Mutations in a nanobody directed at a Bacteroidia cupin domain

The target is a Cupin 2 conserved barrel domain-containing protein from Bacteroidia.

Target sequence: MKGELNSKILVNRPDKQVVLTIIHKDTEIDSFQSDDSVTLFVVGGKLKLHTRKESIILKEGQLLKLHKKVNYSFTTWKETVFLLTIVNR

Starting nanobody, numbered sequentially rather than by an antibody scheme: QVQLVESGGGLVQAGGSLRLSCAASGATGRLNMMTWFRQAPGKEREFVAAVQLIAGLTTYLPSVKGRFTISRDNAKNTVYLQMSSLKPEDTAVYYCGGKDPDTNVYSDEQDYWGQGTQVTVSS

All structures and binding outcomes described here are computed predictions, and none has been measured.

(1) The first variant changes the binder's M to I at position 33, D to Y at position 108 and Q to Y at position 110. M33, in CDR1, rests against target L5, N6 and S7. In CDR3, D108 contacts target M1 and E4 and hydrogen-bonds to N6, while Q110 grazes E4. Relative to the starting baseline, the mutations seem to favor complex formation in the model, and all are carried forward. Y108 lies against target E4, N6 and H24 and hydrogen-bonds to H24, Y110 bonds to E4, and the backbone of binder S107 gains a bond to N6. Replacing a repelling charge near E4 with hydrogen-bonding rings probably helps, although no mutation is isolated.

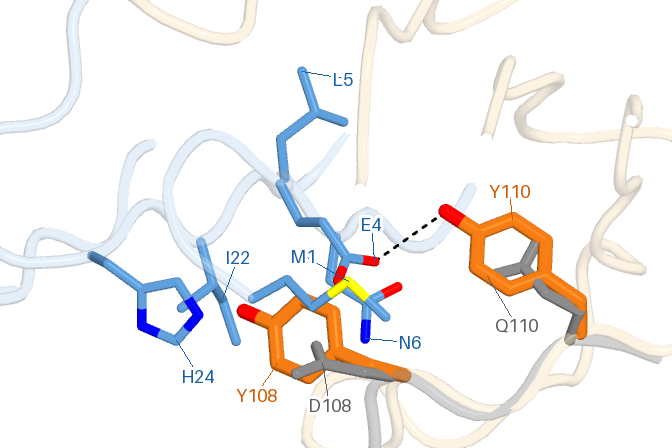
D to Y at position 108 and Q to Y at position 110 near target E4, N6 and H24, with old side chains gray, new ones orange and target residues blue. The close-ups each come from a single predicted structure, whose polar contacts are dashed; only those that persist from model to model count as bonds in the text.

(2) This variant carries A to W at position 55 and K to Y at position 99. A55, in CDR2, brushes target F32, L84 and I86, and K99, in CDR3, hydrogen-bonds to target N6. Modelled with the target, the variant is seemingly a much weaker binder than the baseline. No reliable pose emerges, so crowding by the rings and loss of the N6 bond are only possible explanations.

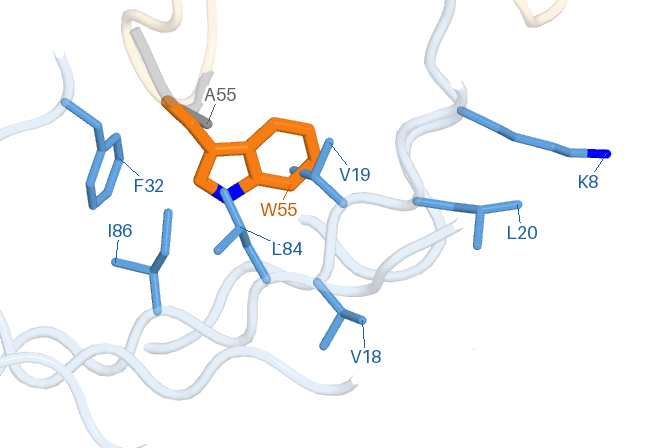
A to W at position 55, laid onto the earlier design's pose, near target V19, F32, L84 and I86.

(3) The mutations are G to R at position 56, where glycine lightly touches target S31, and K to W at position 99, where lysine bonds to target N6. Here the pair sharply lowers predicted binding. The complex cannot be placed with confidence. Both variants that replace K99 fare badly, which suggests that the lysine matters, but each also enlarges a small CDR2 residue.

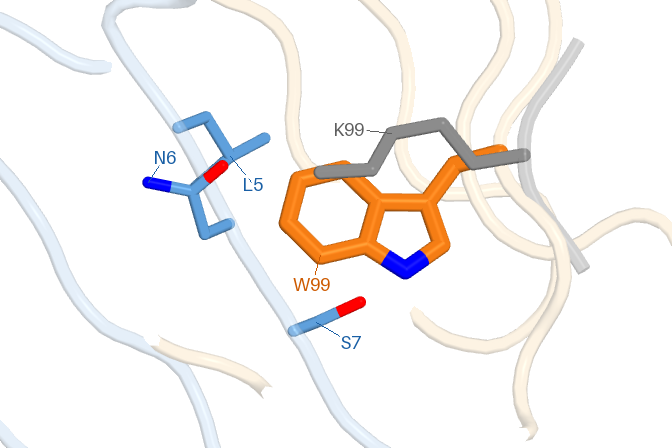
K to W at position 99 beside target L5, N6 and S7.

(4) CDR2 receives A to P at position 55, L to F at position 57 and T to M at position 59. A55 skirts a largely hydrophobic patch where L57 contacts target T21, I29, F32, F82 and L84. T59 hydrogen-bonds to the target backbone at G3 and E28. Set against the baseline, the variant's computed binding is inferior. P55 makes fuller contact, but F57 loses target T21, F82 and L84, and M59 has no hydroxyl for the backbone bonds. These losses plausibly outweigh the gain.

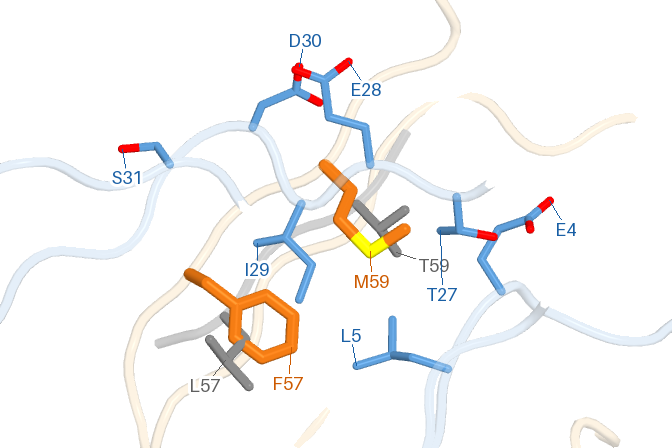
L to F at position 57 and T to M at position 59 near target E4, L5, E28 and I29.

(5) This variant combines N to R at position 32 with Y to D at position 106. N32, in CDR1, hydrogen-bonds to both the backbone and side chain of target S7 and touches I9. Y106, in CDR3, leans on target I22. Modelling suggests that the binder loses much of its affinity, and it yields no dependable pose. Arginine may be too long for the S7 site, and aspartate is a poor partner for nonpolar I22.

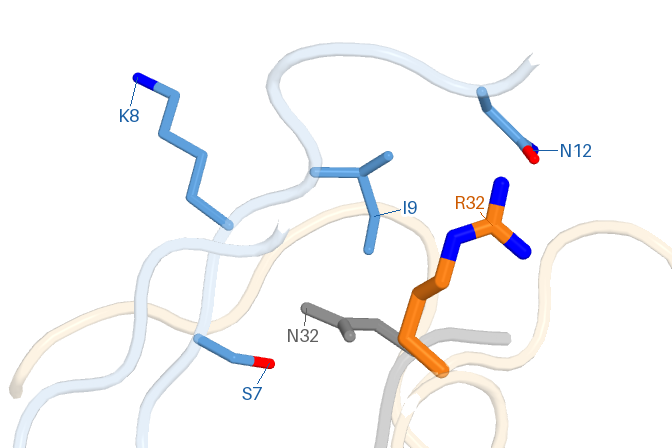
N to R at position 32 near target S7, K8, I9 and N12.

(6) CDR3 receives Y to V at position 106, Y to N at position 108 and Y to F at position 110. Y106 contacts target I22, Y108 covers E4, N6 and H24, and Y110 bonds to E4. With these mutations in place, predicted binding is weaker than for the baseline. V106 and N108 scarcely reach the target, and F110 meets E4 without a hydrogen bond. Binder V105 and S107 also lose their backbone bonds to target N6, suggesting that the tyrosines help seat the loop.

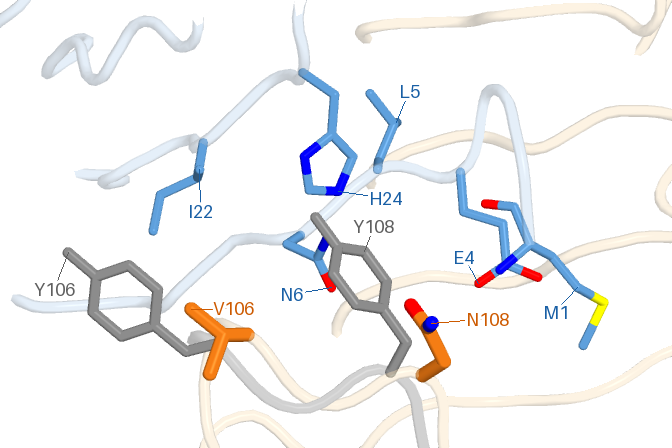
Y to N at position 108 and Y to V at position 106 near target E4, N6, I22 and H24.

(7) The mutations are I to Q at position 54 and T to S at position 59. I54, in CDR2, sits against target I9, Q17 and V19, while T59 bonds to the backbone of target G3 and E28. Relative to the baseline, the pair seems to disfavor complex formation in the model. S59 preserves both bonds but packs less, and Q54 retains only I9. A polar amide probably suits this mostly hydrophobic spot poorly, though the lost threonine methyl may also count.

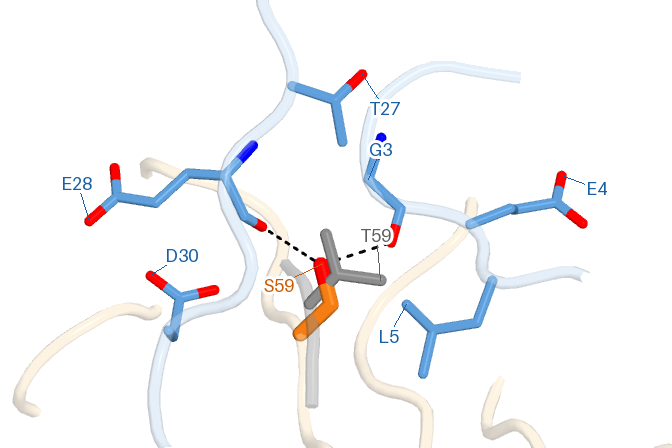
T to S at position 59 near target G3, L5 and E28.

(8) This variant carries I to V at position 54 and N to S at position 104. I54 contacts target I9, Q17 and V19, whereas N104 only grazes target N6. Modelled in complex, the variant is seemingly a stronger binder, and it becomes the baseline. V54 and S104 keep the same partners, while binder T59 trades its bond to target E28 for contact with I29. The contacts do not clearly explain the gain.

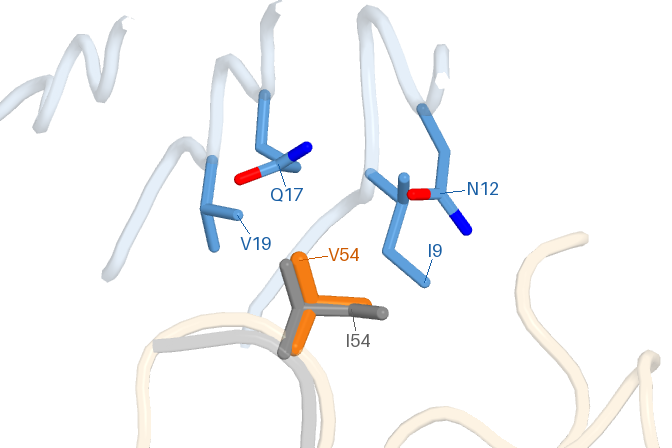
I to V at position 54 beside target I9, N12, Q17 and V19.

(9) The mutations are V to Y at position 54, T to S at position 59 and Y to I at position 108. V54 touches target I9, Q17 and V19, T59 meets G3, L5 and I29, and Y108 covers E4, N6 and H24. Here the combination greatly lowers predicted binding. Y54 leaves target Q17 and V19 for N12, I108 reaches only M1, and S59 loses I29 but bonds to E28. Binder N32 also loses its hold on target I9 and the S7 side chain. An oversized ring at position 54 may disturb its neighbors while CDR3 loses an anchor.

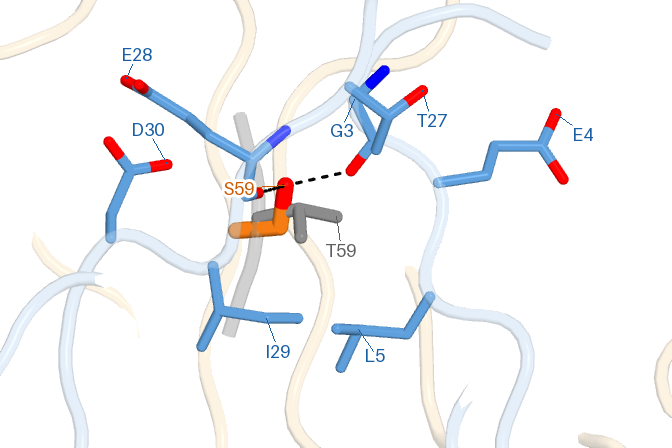
T to S at position 59 near target G3, L5, E28 and I29.

(10) This variant has Y to V at position 108 and Y to M at position 110, replacing the hydrogen-bond partners of target H24 and E4. Compared with the baseline, its computed binding is inferior. V108 only skims target M1 and E4, M110 makes no lasting contact, and binder S107 loses its bond to target N6. This polar patch apparently needs more than hydrophobic side chains.

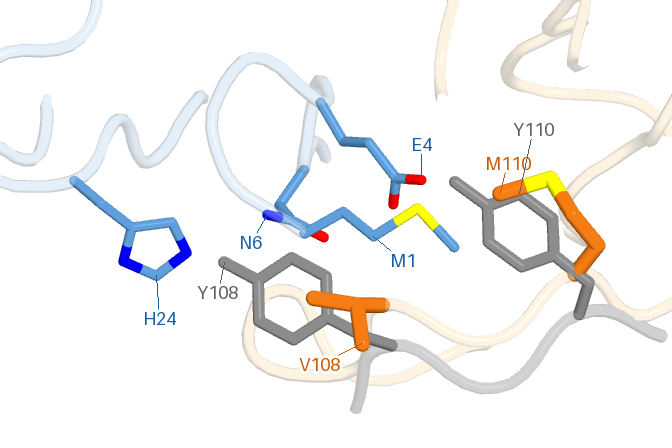
Y to V at position 108 and Y to M at position 110 near target M1, E4, N6 and H24.

(11) CDR3 receives P to I at position 101 and T to S at position 103. P101 brushes target K8 and I9, and T103 has no consistent partner. Modelling suggests that the binder gains affinity, and both mutations join the baseline. The I101 backbone hydrogen-bonds to target K8, binder D102 forms a salt bridge with the same lysine, and S103 stays unengaged. Removing proline frees a backbone amide and relaxes the loop's geometry, a likely cause, although S103 may contribute.

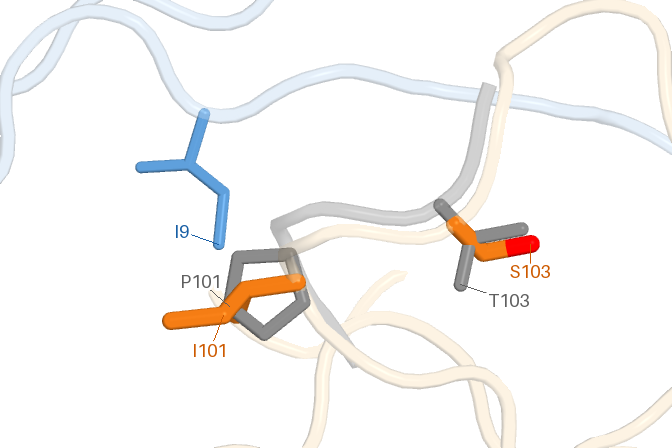
P to I at position 101 and T to S at position 103, shown with target I9.

(12) The mutations are T to V at position 58, T to L at position 59 and Y to F at position 110. The old side chains hydrogen-bond to the target's D30 backbone, G3 backbone and E4, respectively. With these mutations in place, predicted binding is far weaker than for the baseline. V58 still pairs with the target through its backbone and L59 contacts G3, L5 and E28, but F110 disengages. Each mutation removes a bonding hydroxyl, which probably costs more than a new salt bridge between binder K99 and target E4 returns.

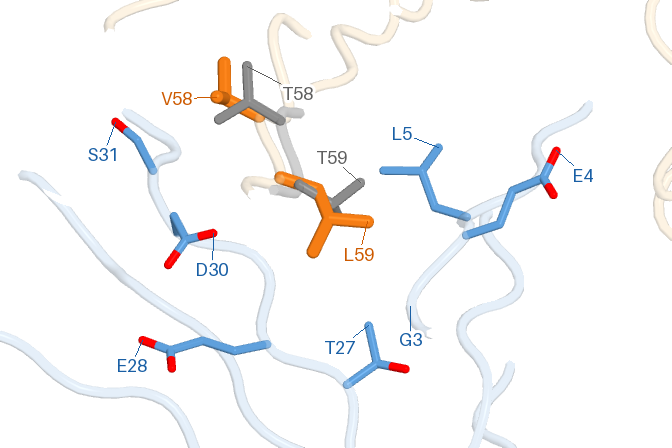
T to L at position 59 and T to V at position 58 near target G3, L5, E28, D30 and S31.

(13) This variant combines N to D at position 32 with V to T at position 105. N32 bonds to target S7, while V105 lies against target S7, K8 and I22 and bonds through its backbone to N6. Relative to the baseline, the pair is predicted to strongly disfavor complex formation. No trustworthy pose results. Both mutations preserve shape, so chemistry is the likely cause: aspartate adds charge and lacks the amide's donor group, and threonine puts a hydroxyl near I22.

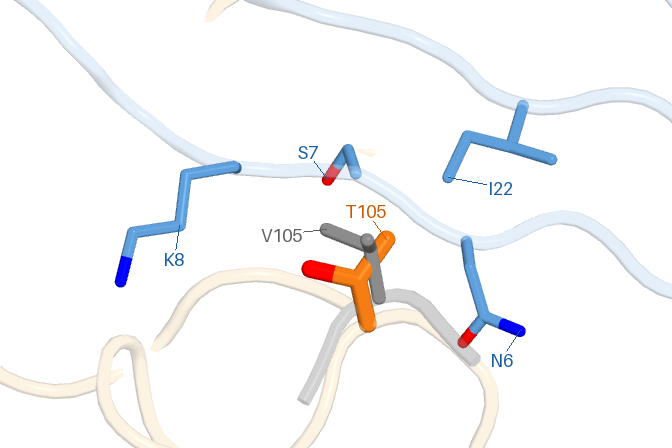
V to T at position 105 near target N6, S7, K8 and I22.

(14) The mutations are N to Y at position 32, which faces target S7 and I9, and Y to N at position 106, which rests on target I22. Modelled with the target, the variant is seemingly a far weaker binder than the baseline. Y32 keeps the bond to the S7 backbone but loses the one to its side chain, and N106 hardly reaches I22. Binder I101 and D102 lose their bonds to target K8, suggesting that the disturbance spreads along CDR3.

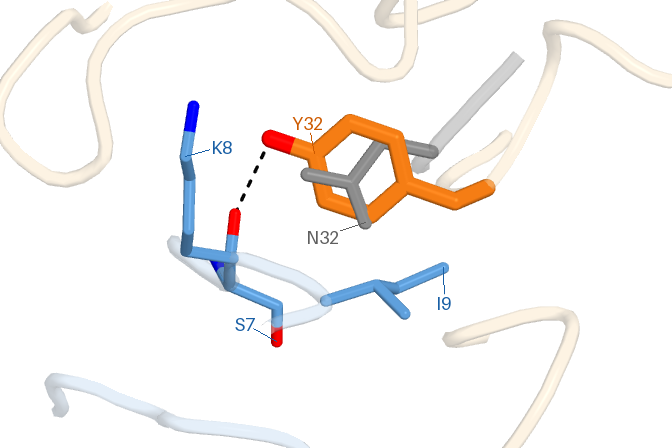
N to Y at position 32 beside target S7, K8 and I9.

(15) This variant carries I to V at position 101 and D to K at position 102. Both old residues engage target K8, I101 through its backbone and D102 through a salt bridge. Here the pair keeps predicted binding about steady, and the baseline is retained. V101 preserves the backbone bond, while K102 finds no stable partner. The salt bridge therefore appears dispensable.

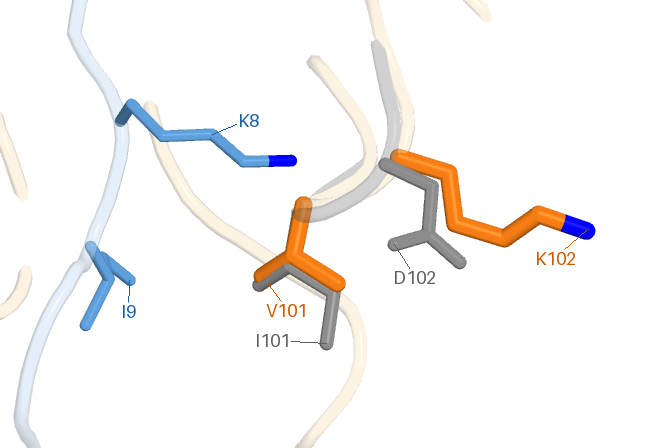
I to V at position 101 and D to K at position 102 near target K8 and I9.

(16) The mutations are N to R at position 32 and I to T at position 101, replacing residues that hydrogen-bond to target S7 and K8, respectively. Set against the baseline, the variant's computed binding is markedly inferior. R32 bonds to the S7 backbone but not its side chain, T101 merely grazes target I9, and both links to K8 disappear. As with tyrosine, bulk at position 32 may displace CDR3, although T101 could share responsibility.

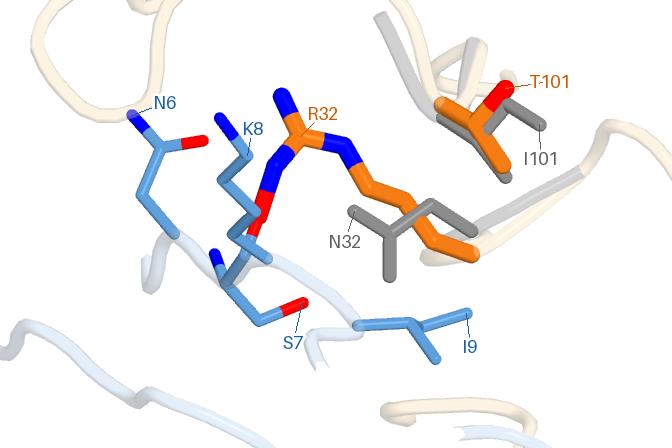
N to R at position 32 and I to T at position 101 near target S7, K8 and I9.

(17) This variant has N to Q at position 32, L to V at position 57 and S to N at position 107. N32 bonds to target S7, L57 spans target T21, I29, F32, F82 and L84, and the S107 backbone bonds to target N6. Modelling suggests that the binder loses affinity relative to the baseline. Q32 and N107 preserve the old contacts, but V57 reaches only I29 and F32, and binder T58 loses its backbone pairing with target D30. The shorter side chain at position 57 is the likeliest cause, though it is not tested alone.

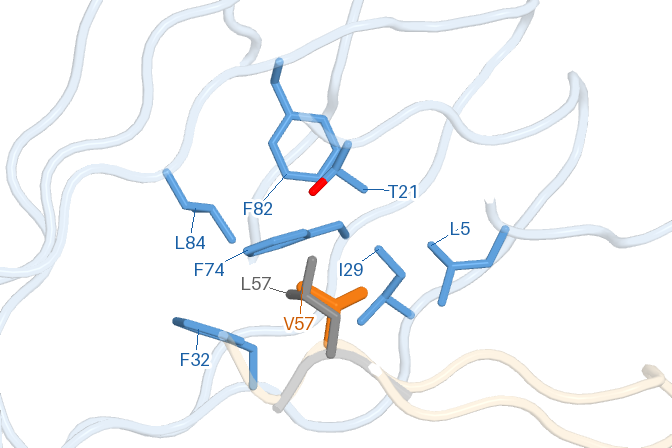
L to V at position 57 near target T21, I29, F32, F82 and L84.

The best design is variant 11, which is predicted to bind far better than the starting nanobody. It carries I33, Y108 and Y110 from variant 1, V54 and S104 from variant 8, and its own I101 and S103.

Final sequence: QVQLVESGGGLVQAGGSLRLSCAASGATGRLNIMTWFRQAPGKEREFVAAVQLVAGLTTYLPSVKGRFTISRDNAKNTVYLQMSSLKPEDTAVYYCGGKDIDSSVYSYEYDYWGQGTQVTVSS

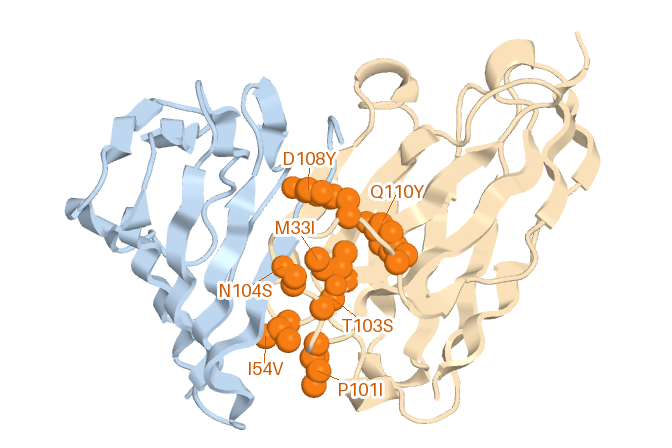
The final complex, with the target pale blue, the binder pale orange and side chains that differ from the start as orange spheres.

The predictions favor a binder that follows the target's N-terminal segment, G3 to I9, with hydrogen bonds while covering the nearby hydrophobic surface. Because mutations always come in groups, preferences at single positions remain inferences. In CDR1, they favor a small neutral amide at position 32 for target S7. In CDR2, they favor a compact aliphatic residue at 54 for target I9 and V19, leucine at 57 for the patch around F32 and F82, and threonines at 58 and 59 to bond with the target backbone. In CDR3, they favor lysine at 99 for target N6, backbone bonds from 101 to K8 and from 105 and 107 to N6, valine at 105 and tyrosine at 106 against I22, and tyrosines at 108 and 110 for H24 and E4. The charge at position 102 seems to matter little.

The predictions disfavor bulky or charged residues at binder position 32, polar or aromatic ones at 54, and large residues at 55 or 56 combined with an aromatic at 99. They also argue against proline at 101, an acidic side chain near target E4, and exchanging hydrogen-bonding hydroxyls for purely hydrophobic contact.